Designing a nanobody against a Streptomyces ArsC/Spx/MgsR family protein

The target, an ArsC/Spx/MgsR family protein from Streptomyces: MEIWINPACSKCRSALSLLDAEAAQYTVRHYLEEPPTVAERDAVLRRLALEPWDLTRLGEPVAAELGLATWPREAADRTRWIETPAAHPALIQRPVITADDGTAVLGRSPESVRSVLPRHRDTSSAAAEQ

The starting nanobody, numbered sequentially rather than by an antibody scheme: QVQLQESGGGLVQPGGSLRLSCAASGSISKIFGIGWYRQVPGKERELVATIYRVGYLYFADSARGRFTISRGNAKNTVYLQMNNLKPEDTAVYYCWSIGIRGSGRNTWGQGTQVTVSS

Here is the predicted structure of the unmutated complex.
Amino acid sequence: MEIWINPACSKCRSALSLLDAEAAQYTVRHYLEEPPTVAERDAVLRRLALEPWDLTRLGEPVAAELGLATWPREAADRTRWIETPAAHPALIQRPVITADDGTAVLGRSPESVRSVLPRHRDTSSAAAEQ
Amino acid sequence: QVQLQESGGGLVQPGGSLRLSCAASGSISKIFGIGWYRQVPGKERELVATIYRVGYLYFADSARGRFTISRGNAKNTVYLQMNNLKPEDTAVYYCWSIGIRGSGRNTWGQGTQVTVSS
């Protein structure tokens, strides 16, 4: 399990606390110091089942400088939404959690964080049989 | 791989102080952050304080203003100074560390008991 972390982010700290309470094993990526590449962002978005604009923090000053709120959000725009923000890792919505089985979540709620834990994946009738 | 050894726990009266130590060994150059959790029986572990290699400090609300966290000169020891201790601070305190991507997973110490009672 890998989790993309900004230590200053309260949602990141909350996700770690929940994982630690369940004795989960993980490694950390400090994505501001080791920015994800275009290829890494693309792979994570496919695992998240999210569009690039869903992973983008539009409230950042750089988002306003780039005019991201006005960009079209169609299939043809997907590449631009991945490539241009890739130079600006502050735009990444966090934390991103990738499980060892290749599933991923945006760990901004207790429910989303728990969904990558083996216990929660094993406790429902259909989802536990992966 | 990193190994963690806690020390400095014990019995103290309310208002007293304790200094916990965490000695790290093994792949210590690969530590991204190191800190302290505490656990009361029947409750989840609670994060207390963390020091990150990039210089950031974090304190839980329950620790802010009473506890400090620091590194020793050799950077392989982390200290939790706990002042003005209260009965609510009674718990097992665990040292904990986070590895940098590609170096290893998070690691826990064995825990040290802190008891605050008259």
């Amino acid at each position: 399990m890998e989790i993309w972390i900004n230590p200053a982010c309260s949602k990141c700290r909350s996700a770690l606390s929940l994982l630690d309470a369940e004795a989960a094993q993980y490694t950390v990526r400090h994505y501001l110091e080791e920015p994800p590449t275009v290829a890494e962002r693309d792979a994570v978005l496919r695992r998240l089942a999210l569009e690039p604009w869903d992973l983008t923090r539009l409230g950042e000053p750089v988002a306003a400088e780039l005019g991201l709120a006005t960009w079209p959000r169609e299939a043809a725009d997907r590449t631009r939404w991945i490539e241009t923000p890739a130079a600006h890792p502050a735009l990444i919505q966090r934390p991103v959690i990738t499980a060892d089985d290749g599933t991923a979540v945006l760990g901004r709620s207790p429910e989303s964080v728990r969904s990558v834990l083996p216990r929660h994946r094993d406790t429902s009738s259909a989802a536990a049989e992966q | 791989q990193v190994q963690l050894q806690e020390s400095g726990g014990g019995l103290v009266q309310p208002g007293g102080s304790l200094r916990l130590s965490c000695a790290a060994s093994g792949s210590i150059s690969k530590i991204f952050g190191i800190g302290w959790y505490r656990q009361v029986p029947g409750k989840e572990r609670e994060l207390v304080a963390t020091i990150y290699r990039v210089g950031y400090l974090y304190f839980a609300d329950s620790a802010r203003g009473r506890f400090t966290i620091s590194r020793g000169n050799a950077k392989n020891t982390v200290y939790l100074q706990m002042n003005n201790l209260k009965p609510e601070d009674t718990a097992v305190y665990y040292c904990w560390s986070i590895g940098i991507r590609g170096s290893g997973r998070n690691t826990w110490g064995q825990g040290t008991q802190v008891t605050v009672s008259s």

Every structure and binding outcome here is a computer prediction, not a measurement.

1. The first variant is Arg101→Gly/Arg105→Ser, in the binder's CDR3 loop. Arg101 forms salt bridges with the target's Glu2, Glu34 and Glu40, while Arg105 lies along target residues Gln25 to Thr27 and pairs with the target's Asp100. With these swaps, predicted affinity falls. No reliable bound structure emerges. Losing two long, positive side chains near acidic partners probably hurts, though their effects can't be separated.

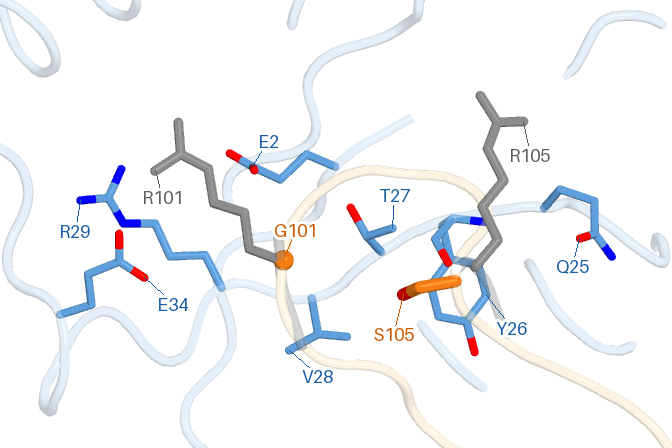
Arg101→Gly/Arg105→Ser overlaid on the earlier pose near target Glu2, Gln25 to Arg29 and Glu34, with old side chains gray, new ones orange and target residues blue. Throughout, dashed lines are the polar contacts of just the one model drawn; some don't hold up in repeat predictions, and the text doesn't count them.

2. Next comes Val54→Leu/Gly104→Tyr. Val54, in CDR2, rests against the target's His30, and Gly104, in CDR3, grazes its Thr27. This pair is expected to lower affinity, and the binder's placement becomes uncertain. Both swaps add bulk, so either could be crowding its surroundings.

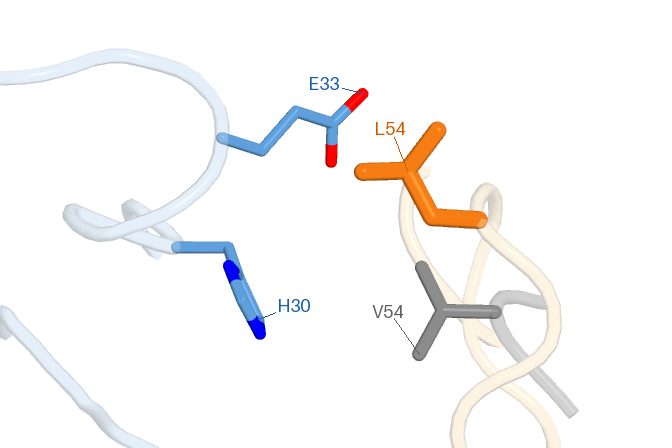
Val54→Leu beside target His30 and Glu33.

3. Val54→Arg/Gly99→Trp changes the same His30 contact, along with a CDR3 glycine that brushes the target's Thr27 and Val28. All told, this variant is predicted to bind more weakly. It has no dependable pose. Tryptophan may not fit so close to the target's strand, but the arginine could also be responsible.

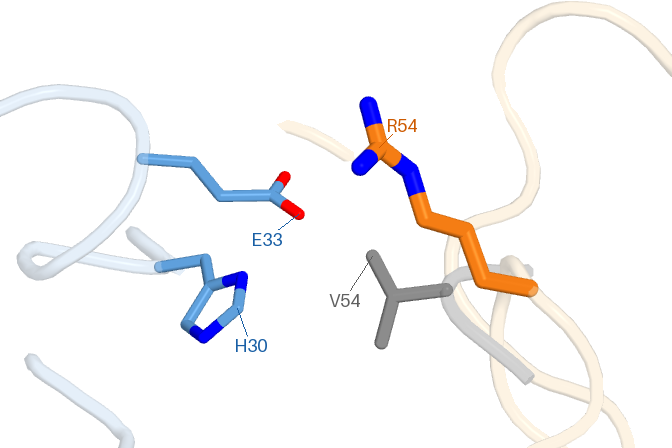
Val54→Arg overlaid on the earlier pose, near target His30 and Glu33.

4. Arg101→Lys alters the residue that reaches three target glutamates and makes a backbone hydrogen bond with the target's Val28. In this binder, the swap has little effect on predicted binding. Lysine keeps that bond and the bridges to Glu2 and Glu40, while giving up Glu34 and the packing against Arg29. A long, positive side chain seems to be enough. The starting sequence remains the best design so far.

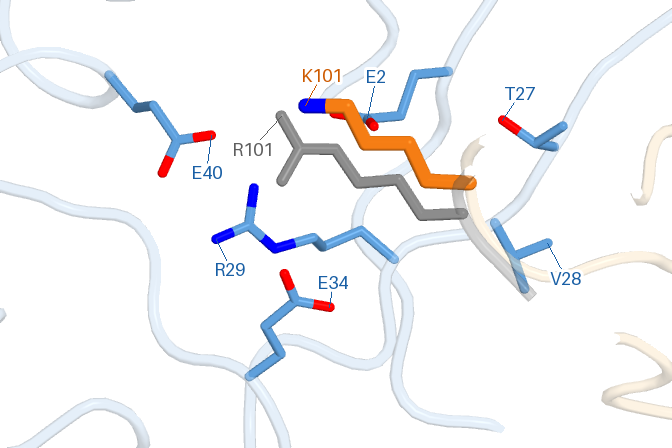
Arg101→Lys among target Glu2, Thr27 to Arg29, Glu34 and Glu40.

5. Asn106→Asp changes a CDR3 residue that hydrogen-bonds to the target's backbone at Ala24 and Tyr26, and also packs against Tyr26. With this swap, computed affinity drops, and the complex can't be modelled with confidence. Asparagine's amide can donate hydrogen bonds to backbone carbonyls, whereas aspartate has much the same shape but only accepts them. Its negative charge may also sit badly near the target's Asp20.

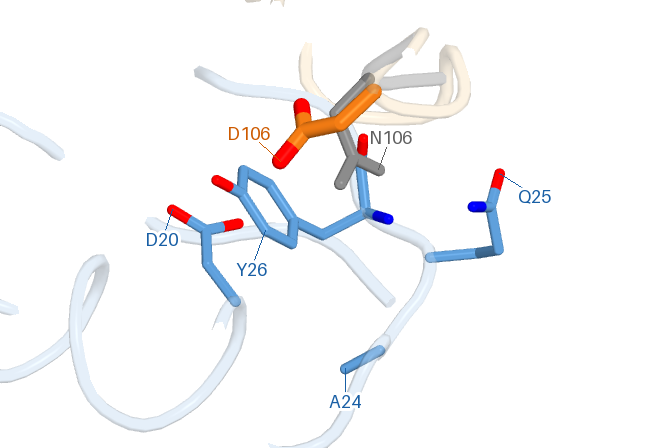
Asn106→Asp overlaid on the earlier pose, near target Asp20 and Ala24 to Tyr26.

6. Arg101→Tyr puts an aromatic ring in place of the charge that pairs with the target's Glu2, Glu34 and Glu40. The swap is expected to reduce affinity. No convincing pose is found. Tyrosine is large but can't form salt bridges, which suggests that size alone doesn't satisfy this site.

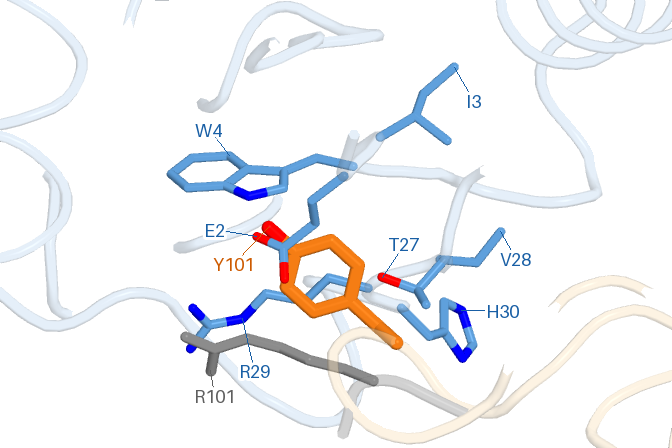
Arg101→Tyr overlaid on the earlier pose, near target Glu2 to Trp4 and Thr27 to His30.

7. Arg101→Thr offers the same glutamates a short, polar side chain. Overall, the variant is predicted to bind less tightly, again without a trustworthy pose. Threonine presumably lacks both the reach and the charge that arginine and lysine share.

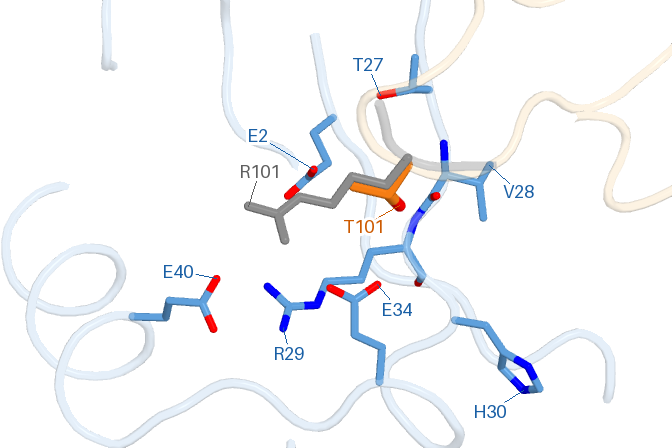
Arg101→Thr overlaid on the earlier pose, near target Glu2, Thr27 to His30, Glu34 and Glu40.

8. Phe32→Tyr adds a hydroxyl to the CDR1 ring that nestles against the target's Pro7, Val28 and His30. Introducing it impairs predicted binding. The resulting pose is unreliable, but a plausible reason is that this largely nonpolar patch offers a hydroxyl neither room nor a good partner.

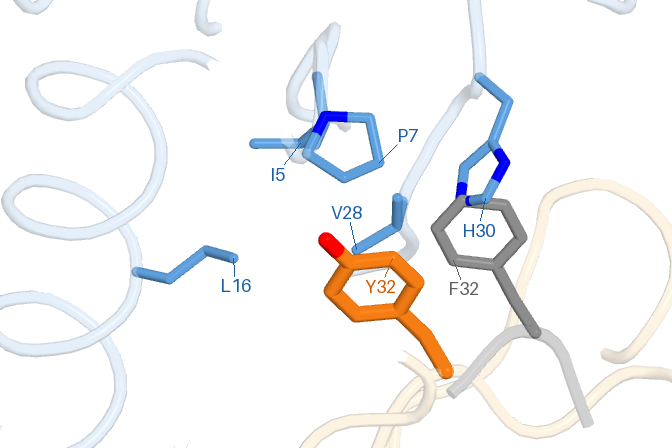
Phe32→Tyr among target Ile5, Pro7, Leu16, Val28 and His30.

9. Ile100→Thr changes a CDR3 residue that only skims the target's Val28. With this swap, predicted affinity rises, and the variant becomes the best design so far. Threonine lightly touches Thr27 and Val28, while the binder's Arg101 loses its bridge to Glu34. These contacts don't explain the gain, though a small polar group may suit a position with so little to pack against.

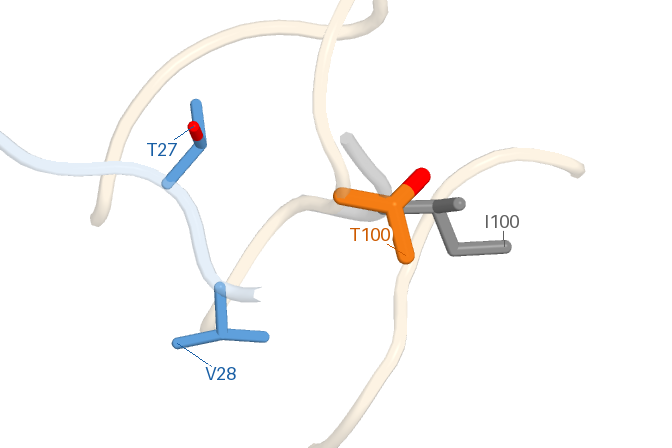
Ile100→Thr beside target Thr27 and Val28.

10. On the Thr100 design, Gly104→Gln adds a side chain where the binder just brushes the target's Tyr26 and Thr27. The swap is expected to lower affinity sharply, and it leaves no credible pose. Glycine allows backbone angles that other residues resist, so CDR3 may need it to hold its shape. That would also fit the earlier variant with tyrosine here.

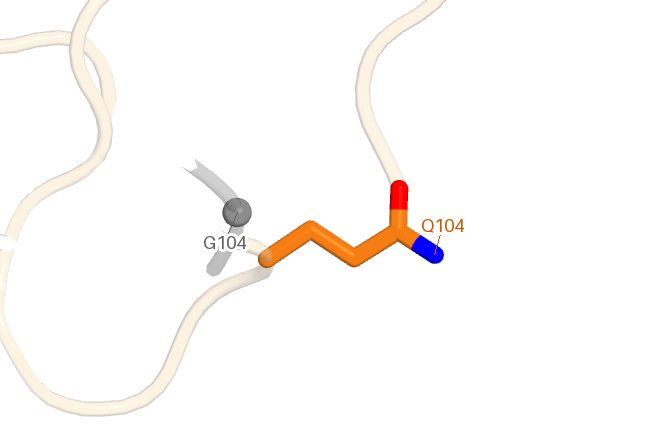
Gly104→Gln, with no target residue close enough to be drawn.

11. Arg105→Phe replaces the binder side chain lying along the target's Gln25, Tyr26 and Thr27. On balance, the variant is predicted to bind more strongly, and it is carried forward. Phenylalanine covers the same three residues, while Arg101 loses its bridge to Glu40. Position 105 apparently needs no positive charge, and a ring may simply lie well on this stretch.

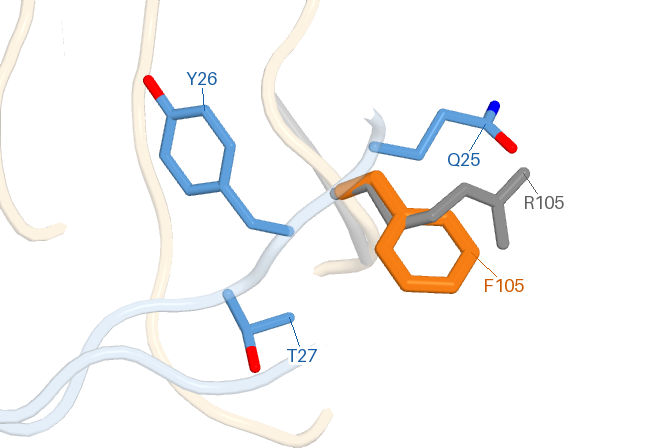
Arg105→Phe along target Gln25, Tyr26 and Thr27.

12. Val54→Thr changes a binder residue that now packs against the target's His30 and Glu33. The swap improves predicted binding and joins the best design so far. Threonine makes only glancing contact with Pro7, His30 and Glu33, so tighter packing is an unlikely cause. It keeps valine's size while adding a hydroxyl, which may be more comfortable next to polar neighbours.

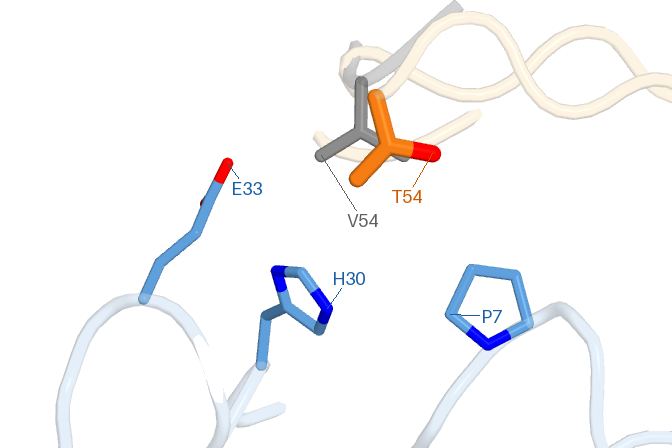
Val54→Thr near target Pro7, His30 and Glu33.

13. Arg101→His revisits a binder residue that, in the current model, makes only faint contact with the target's Thr27 and Val28. With histidine, predicted affinity falls steeply. The new residue grazes those two and Glu2, so the contacts alone don't account for the drop. Histidine is shorter and mostly neutral, and may miss an attraction to the nearby glutamates that arginine and lysine can provide.

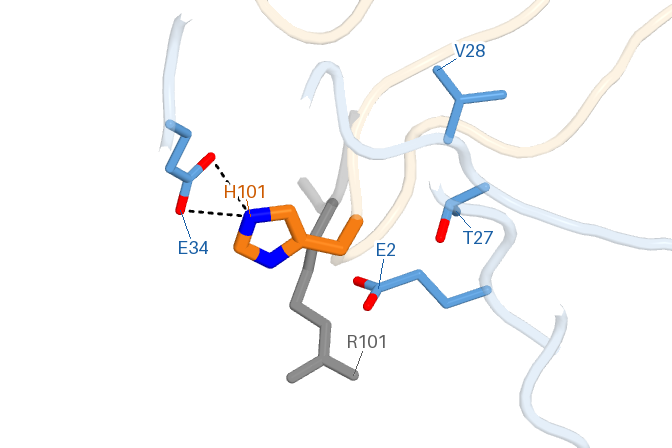
Arg101→His near target Glu2, Thr27, Val28 and Glu34.

14. Tyr52→Phe removes the hydroxyl from a CDR2 ring that sits against the target's Pro7. This is expected to weaken binding greatly. Phenylalanine still rests on Pro7, and the binder's Arg101 ends up near the like-charged Arg29 of the target. The hydroxyl had no modelled hydrogen bond to the target, so the size of the loss is unexplained. It may help support the binder's own loops.

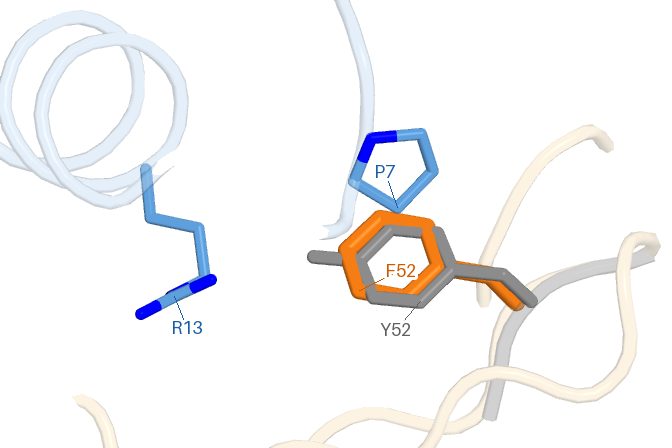
Tyr52→Phe beside target Pro7 and Arg13.

15. Ile98→Val/Phe105→Gln changes two CDR3 residues. Ile98 packs against the target's Tyr26 and Val28, and Phe105 covers its Gln25 to Thr27. Taken together, the swaps give stronger predicted binding, and both are kept. Valine holds the same two contacts, while glutamine packs only on Thr27. The binder's Trp96 stops packing on Asp20, and Arg101 sits near Arg29. Less bulk may let the loop settle better, but the contacts don't show why, and neither swap can be credited alone.

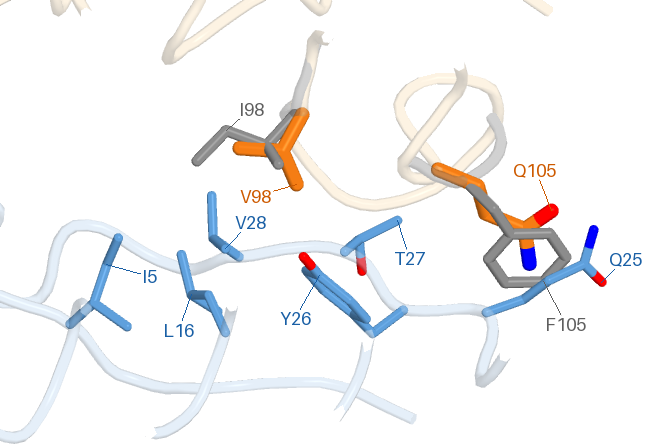
Ile98→Val/Phe105→Gln near target Ile5, Leu16 and Gln25 to Val28.

That last variant is the best overall, with a confidently modelled interface and far better predicted binding than the start. It carries Val54→Thr/Ile98→Val/Ile100→Thr/Arg105→Gln.

The final sequence: QVQLQESGGGLVQPGGSLRLSCAASGSISKIFGIGWYRQVPGKERELVATIYRTGYLYFADSARGRFTISRGNAKNTVYLQMNNLKPEDTAVYYCWSVGTRGSGQNTWGQGTQVTVSS

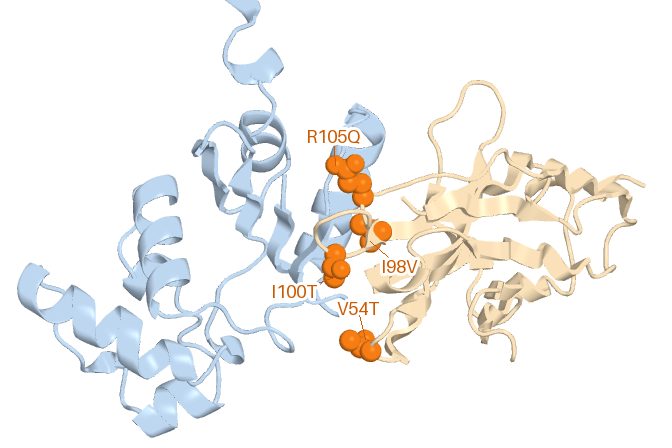
The final complex, with the target pale blue, the binder pale orange and the side chains that differ from the start as orange spheres.

For this target, the predictions favor a CDR3 that runs along the stretch from Ala24 to Val28. The binder's Gly99 and Asn106 make backbone hydrogen bonds with Val28 and Tyr26, and Val98 packs against both. Position 106 prefers its neutral amide, which also bonds to the target's Asp20. Position 101 favors a long, positive side chain within reach of Glu2, despite the nearby Arg29.

Aromatic binder residues carry much of the rest. Phe32 fits against the target's Ile5, Pro7, Val28 and His30, and Tyr52 and Tyr56 flank Pro7. On the target's helix, Tyr56 and Tyr58 meet Arg13, Tyr37 bonds to Ser17, and Trp96 and Trp108 meet Asp20, though none of these five was varied.

At the edges, the predictions favor threonine at binder positions 54 and 100, and an uncharged phenylalanine or glutamine at 105, the latter tried only alongside Val98. They argue against a hydroxyl on Phe32, removing the one on Tyr52, a neutral residue at 101, aspartate at 106 and replacing Gly104. Extra bulk at 54 or 99 also looks risky, but was tested only in paired swaps.